An exposed protein surface where acidic groups lie beside aliphatic side chains asks two things of a binder at once: it must cover the hydrocarbon, and it must compensate any charge that it takes out of water. Here the surface belongs to a methyltransferase domain family protein from the Parcubacteria group, and the binder is a nanobody (VHH). All structures are predicted, and every verdict on binding is computed from their interfaces, not measured.

Target sequence: MTNFTYEIKDLEAMSKANNYHNWVFDELKNFLGEKVAEIGAGNGNFSAFLLQSPNIKKLISVEPDKDICILYQQNISDSRAEIVNGFLGDIKDNYSNSFNSITYVNVLEHVADDKKELSYVYDCLKDEGRICIFVPALPFLYSEHDKSIGHFRRYTKKRLRKLLEESGFVVEKIKYFDIVGIFTWFMVYKILKMKPKPGNVSFYDKLIIPILRTIEQFIPLPVGKSLIAIGKKFNK

Starting nanobody: QVQLVESGGGLVQAEGSLRLSCLVSGDVGSLEVLGWYRQAPGKQREFVARILDESNIDYADSVRGRFTISKDNSKKTLYLQMGSLQPEDTAVYYCRLVSSRIYWGQGTQVTVSS

Here is the predicted structure of the unmutated complex.
Amino acid sequence: MTNFTYEIKDLEAMSKANNYHNWVFDELKNFLGEKVAEIGAGNGNFSAFLLQSPNIKKLISVEPDKDICILYQQNISDSRAEIVNGFLGDIKDNYSNSFNSITYVNVLEHVADDKKELSYVYDCLKDEGRICIFVPALPFLYSEHDKSIGHFRRYTKKRLRKLLEESGFVVEKIKYFDIVGIFTWFMVYKILKMKPKPGNVSFYDKLIIPILRTIEQFIPLPVGKSLIAIGKKFNK
Amino acid sequence: QVQLVESGGGLVQAEGSLRLSCLVSGDVGSLEVLGWYRQAPGKQREFVARILDESNIDYADSVRGRFTISKDNSKKTLYLQMGSLQPEDTAVYYCRLVSSRIYWGQGTQVTVSS
Repeated sequence: MTNFTYEIKDLEAMSKANNYHNWVFDELKNFLGEKVAEIGAGNGNFSAFLLQSPNIKKLISVEPDKDICILYQQNISDSRAEIVNGFLGDIKDNYSNSFNSITYVNVLEHVADDKKELSYVYDCLKDEGRICIFVPALPFLYSEHDKSIGHFRRYTKKRLRKLLEESGFVVEKIKYFDIVGIFTWFMVYKILKMKPKPGNVSFYDKLIIPILRTIEQFIPLPVGKSLIAIGKKFNK
Repeated sequence: QVQLVESGGGLVQAEGSLRLSCLVSGDVGSLEVLGWYRQAPGKQREFVARILDESNIDYADSVRGRFTISKDNSKKTLYLQMGSLQPEDTAVYYCRLVSSRIYWGQGTQVTVSS
């Protein structure tokens, strides 16, 4: 993957979504090891949630835009964290068999050749290492908003599982996330073609997400706006 | 909302100087990286200079020592002082602002004649 479209229009609204990001982090936290690569770190918004883990001893955040990397450095002061300007493919030779975990949170949908990208992940992970993925689901939800922010696709479980298995990973977890978000995404972005506002995101995050998270812990739902997947590299 | 308007471009002889300005209008928050990029005919847009504050300034190797980036927060204006201009500096110069969003200006033409 050599061209990564980054329109960060959603970053402003999502900065108010602390409960949502904590929910995503909690779904991933038990699969993180001591040395973690965060692909597509942006200005460090999700990095801050990853750094809540005391198990992480080193976080290598990777971001292709140098101007954004400068903002990351202003936002993230944790001594465990380092920002690297580039794509995983640019730095992979420095990190062969190096990471316990590599995260792709809202990143893989921006990658034109996701299979080639995962080959880089495989090479950079230690034996027993894990890739942790969070991506938009349900291709029928694909909208002008998705296109405007550089998404190539939304994923199905079948596609994501196949991608992981063909890349040499065993799927440890694959589940839908945020069923209520299906309706809000459909109405707001596909039908009305609106943009998120910080106040609306804050309301959804503060009131709806805690309830939805509690329900989804006890009653696994058959669909959701997003997918979470964990793939494990076994010794070959 | 946020708008970037460049000015100060024009035609100048080699070894000459120009000062580009970029007026930032709208609510830009408290933390942003401002920068200059340029695009010569038939080439891809390339980095020229960026500034976060007086202690965090970067230049492309091709302009280091000849160009000086600065900003005036009270006037909401980004500057590029260009000296010792060469024909290779001929390009459209764009202002870029990165904060929670990325903004681009429409560009100003700089032409350096021999």

Numbering runs sequentially along each chain and follows no antibody scheme. The site is mostly helical. Target I70, L71 and Q74 lie under binder L31 and V33 of CDR1 and L52 of CDR2. Beside them, target D67 forms salt bridges with binder R50 and R96, accepts a hydrogen bond from framework Y37, and touches V33 and V98. Further along CDR3, S100, R101 and I102 reach target E12 or I8. Each trial modifies the template, meaning the best design so far, which at first is the starting nanobody.

Trial 1, V33I/S99Y, is predicted to bind far worse than the template. Binder V33 nestles against target D67, I70 and L71, while S99 in CDR3 only grazes L71. The variant cannot be placed reliably, so its new contacts are unknown. Both substitutions add bulk, and crowding is a plausible cause, but neither can be blamed separately.

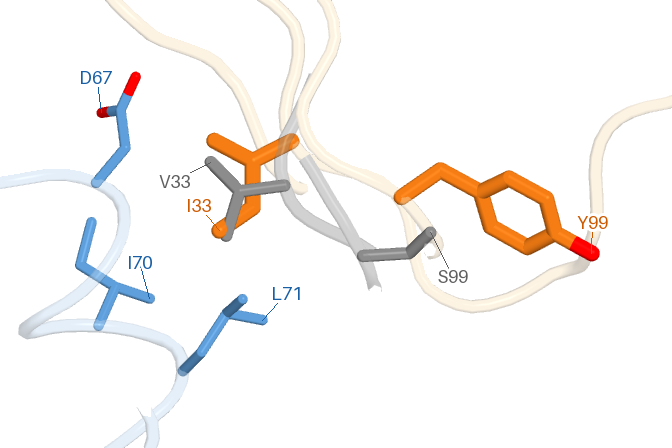
V33I/S99Y beside target D67, I70 and L71, with old side chains in gray, new ones in orange and target residues in blue. Dashes in these pictures mark polar contacts in a single prediction; some don't hold up in repeat predictions, and the text doesn't count them.

Trial 2 makes the single substitution V98M, and predicted binding is much worse. In the template, this CDR3 valine rests against target D67, the focus of the polar network. Methionine keeps the hydrophobic character but is longer and more flexible, and no dependable complex emerges. The position may have little room for extra length.

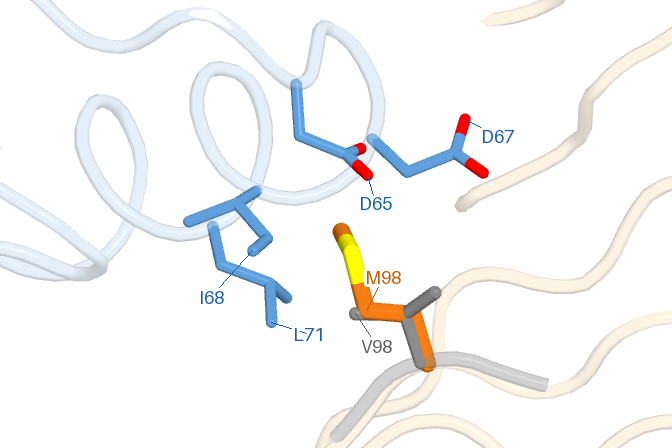
V98M laid onto the earlier design's pose, with target D65, D67, I68 and L71.

In trial 3, R50K gives a variant predicted to bind far worse. Binder R50 of CDR2 lies along target K66, D67 and I70 and pairs its charge with D67. With lysine, the binding geometry becomes uncertain. Positive charge alone thus seems insufficient, perhaps because arginine's flat guanidinium offers a reach and a hydrogen-bond geometry that an amine cannot match.

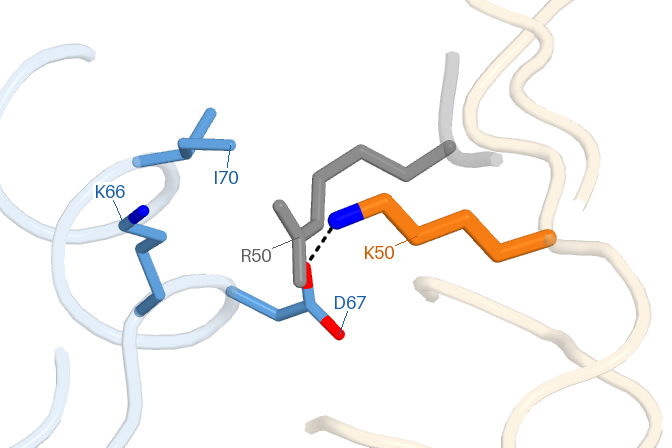
R50K with target K66, D67 and I70.

Trial 4 combines L31T/R96Y, and the modelled binding is far worse. Binder L31 covers target L71 and Q74, and R96 in CDR3 forms salt bridges to target D65 and D67. Threonine offers less hydrocarbon, and tyrosine has no charge with which to answer the carboxylates. Losing the salt bridges is a reasonable explanation, but the substitutions come together and yield no trustworthy pose.

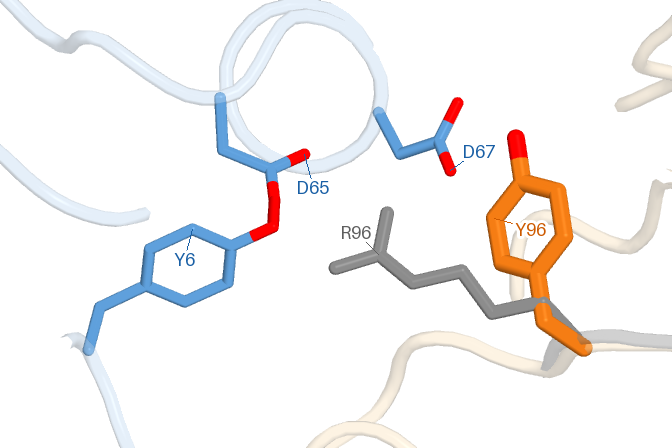
R96Y overlaid on the earlier design's pose, near target Y6, D65 and D67.

Trial 5, V98D, is expected to bind much worse. The substitution puts a carboxylate where the binder's valine touches target D67. The variant has no credible placement to inspect, but aspartate could repel D67 or compete for the binder's neighbouring arginines.

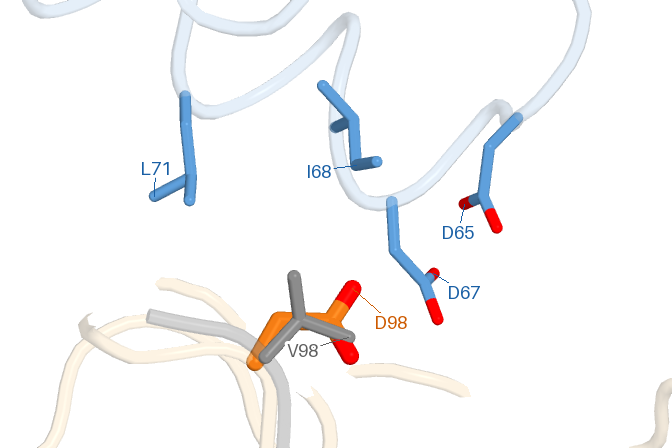
V98D laid onto the earlier design's pose, among target D65, D67, I68 and L71.

With L31Y in trial 6, predicted binding is about the same, and the template is kept. Leucine sits firmly on target L71 and Q74, whereas tyrosine only brushes them. Meanwhile binder V98 gains contact with L71. That gain may offset the looser CDR1 packing, so the ring appears tolerated without being useful.

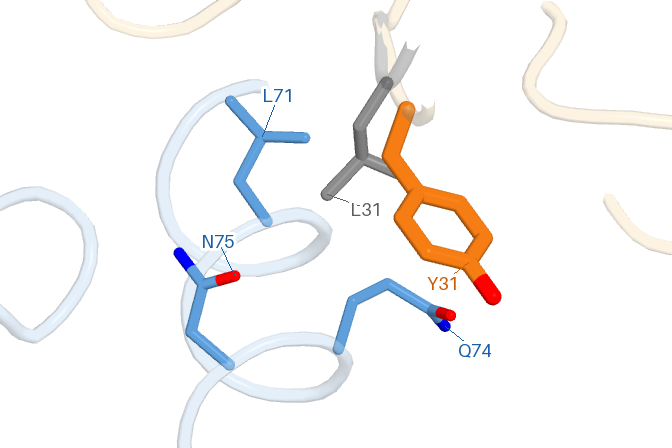
L31Y with target L71, Q74 and N75.

Trial 7 introduces V98N and is predicted to bind far worse. The valine's contact with target D67 gives way to an unresolved binding mode. Asparagine is close to aspartate in shape but neutral, so charge repulsion cannot be the whole story at this position. Together with methionine, these results suggest a need for a side chain that is both compact and nonpolar.

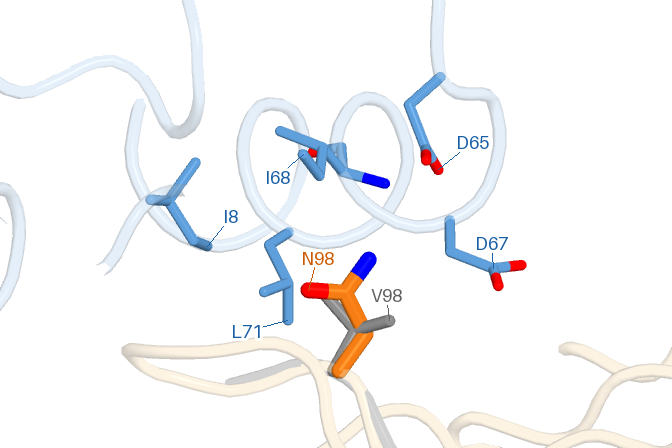
V98N superposed on the earlier design's pose, with target I8, D65, D67, I68 and L71.

Trial 8, L31I/S100D, is predicted to bind better and becomes the template. In CDR1, isoleucine keeps leucine's contacts with target L71 and Q74. In CDR3, serine lies against target E12, whereas the aspartate only skims target N43. Binder V98 also gains contact with L71. Fuller coverage of L71 may help, since this time position 31 stays engaged, as it does not with tyrosine. Still, neither substitution is tested alone, so the credit belongs to the pair.

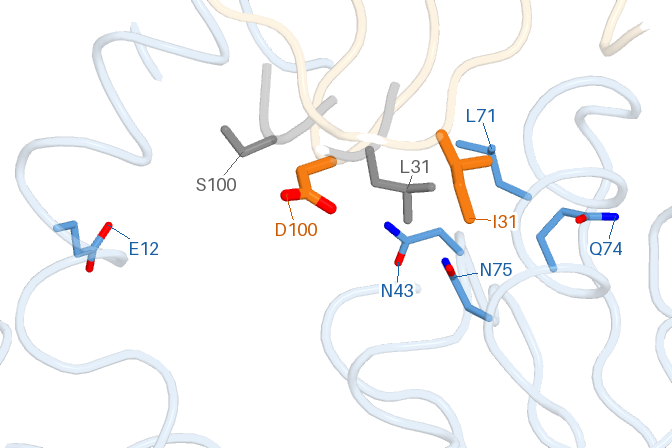
L31I/S100D with target E12, N43, L71, Q74 and N75.

S99G, in trial 9, leaves predicted binding essentially unchanged and is not carried forward. The CDR3 serine lightly touches target N43 and L71, and glycine is similarly marginal against target L11 and L71. Binder I102 regains the contact with target I8 seen in the starting design, without a clear benefit. The serine hydroxyl seems to contribute little.

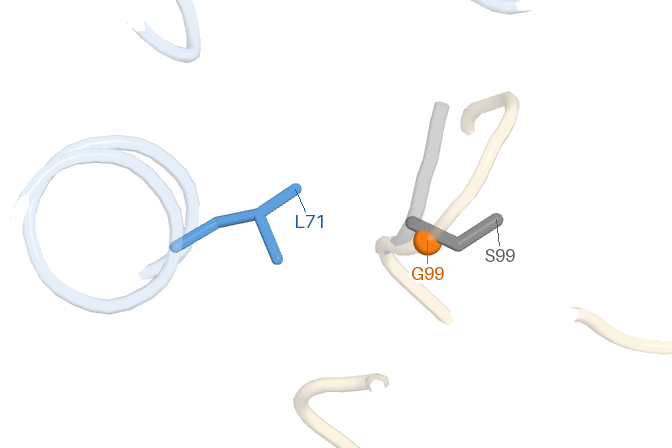
S99G near target L71, with the old binder laid onto the new pose.

For trial 10, V33N/R50H, the prediction is much worse binding. In the template, both binder residues contact target D67 and I70, and R50 supplies a salt bridge. The variant docks differently: N33 and H50 hydrogen-bond to the backbone of target V171, and H50 leans on E172. A polar amide suits the aliphatic patch poorly, and histidine is short and mostly neutral, so the pair probably undermines the original site. The new hydrogen bonds belong to a poorer model and are no evidence of a useful alternative.

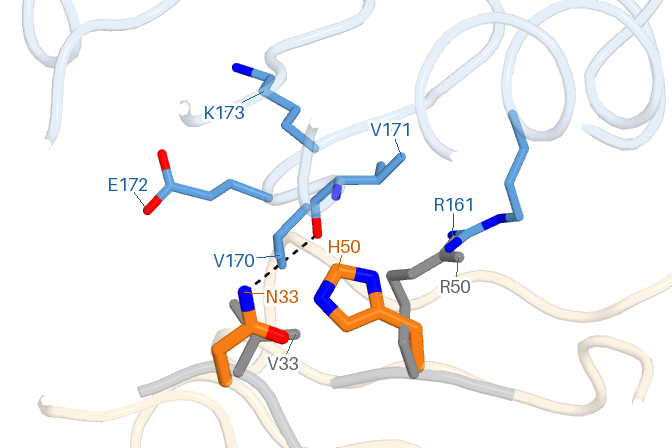
V33N/R50H with target R161, V170, V171, E172 and K173, the old binder laid onto the new pose.

Trial 11 makes N56F, which is predicted to bind better and is carried into the template. The CDR2 asparagine has no consistent partner on the target, whereas phenylalanine settles onto target I70. Binder L52 loses its own contact with I70 in the exchange. This single substitution suggests that a hydrophobic side chain at position 56 usefully extends the interface over the exposed isoleucine.

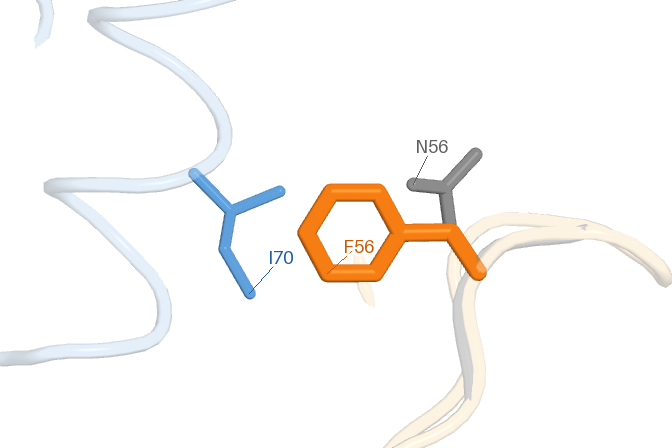
N56F beside target I70, with the old binder laid onto the new pose.

In trial 12, S30G/F56I gives better computed binding, and both substitutions join the template. Position 30 in CDR1 makes no lasting target contact as either serine or glycine. Binder I56 stays on target I70, and L52 recovers its contact there. The smaller side chain may let both residues share I70. Glycine could also alter the CDR1 backbone, so the gain cannot be assigned to I56 alone.

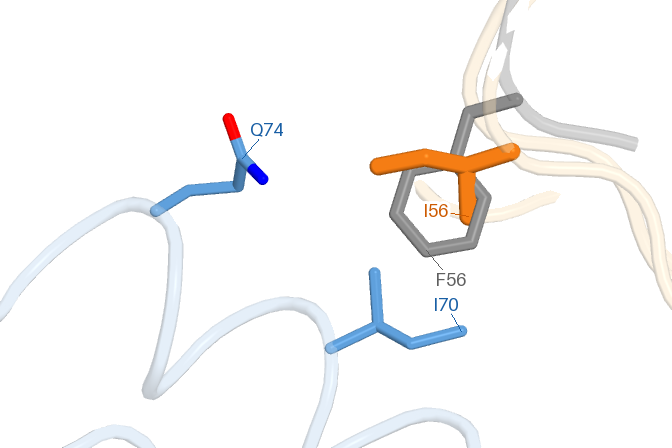
F56I with target I70 and Q74.

Trial 13, L52D/V98Y, is predicted to bind far worse. In the template, binder L52 covers target I70 and Q74, and V98 fits against D67 and L71. The variant finds no convincing pose. Aspartate would bring a charge to a nonpolar contact, and tyrosine would need much more room than valine, so either or both could be responsible.

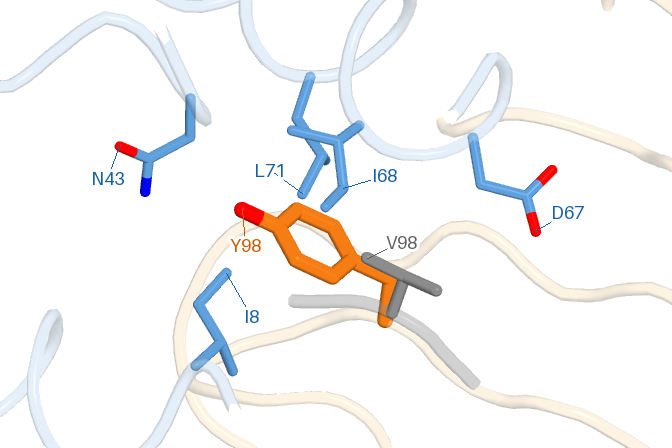
V98Y laid onto the earlier design's pose, with target I8, N43, D67, I68 and L71.

Trial 14 applies S99G to the current template, and the variant is predicted to bind about equally well, so serine stays. Serine's glancing contacts with target I8 and L71 reduce to a light touch on L71. The pose shifts, bringing binder W104 against target F4 and removing a contact that binder D100 makes with target E12 in this template. The rearrangement brings no evident net gain, again suggesting that the serine side chain matters little.

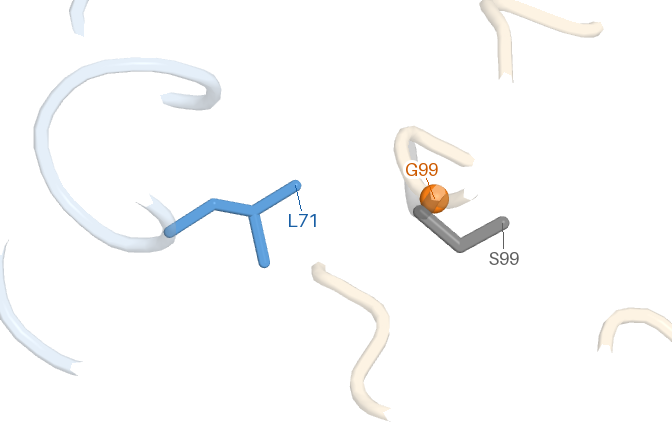
S99G with target L71.

With L52I/V98A in trial 15, modelled binding is much worse, and the template stands. Isoleucine moves the branch point of the binder side chain that covers target I70 and Q74, while alanine removes the methyl groups that meet D67 and L71. No reliable structure shows what replaces those contacts. A cavity at position 98 would fit a narrow size preference there, although L52I may also contribute.

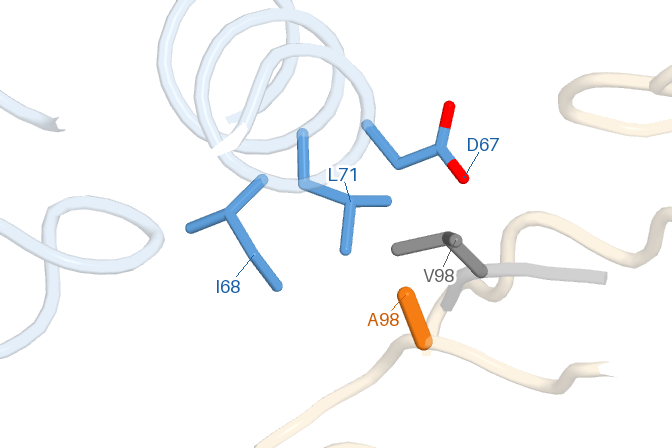
V98A with target D67, I68 and L71.

The best design overall comes from trial 12 and carries S30G/L31I/N56I/S100D relative to the start. It is predicted to bind far better than the starting nanobody, and its interface is modelled with moderate confidence.

Final nanobody: QVQLVESGGGLVQAEGSLRLSCLVSGDVGGIEVLGWYRQAPGKQREFVARILDESIIDYADSVRGRFTISKDNSKKTLYLQMGSLQPEDTAVYYCRLVSDRIYWGQGTQVTVSS

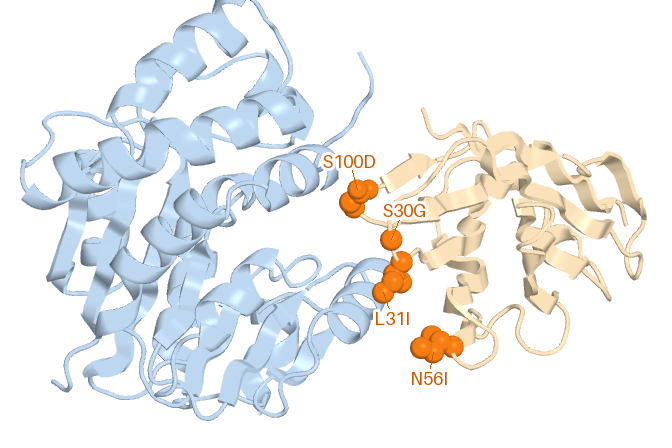
The whole final complex, with the target in pale blue, the binder in pale orange and the side chains that differ from the start as orange spheres.

For this target, the predictions favor a binder that answers the acidic patch with arginine. Binder R50 pairs with target D67, R96 pairs with D65 and D67, and Y37 adds a hydrogen bond to D67. Even lysine is a poor replacement at position 50. The evidence for R96 comes from a paired substitution, and that for Y37 from the structure alone. Beside this network, the predictions favor valine at binder position 98, against target D67 and L71. Longer, acidic and neutral polar replacements are each strongly disfavored, as are the pairs that include tyrosine or alanine there.

Over target I70, L71 and Q74, the favored surface is aliphatic, made of binder I31, V33, L52 and I56. The clearest single predicted gain comes from giving position 56 a hydrophobic side chain that reaches I70. At the other edge, binder R101 lies on target K9 and forms a salt bridge with E12, while I102 covers I8, though neither binder residue is varied. Binder D100 ends up near the like charge of E12, so its presence does not show that an acid is wanted there. Position 99 accepts serine or glycine. The predictions favor adding nonpolar contact at the rim while avoiding changes in size, shape or charge among the side chains that surround target D67.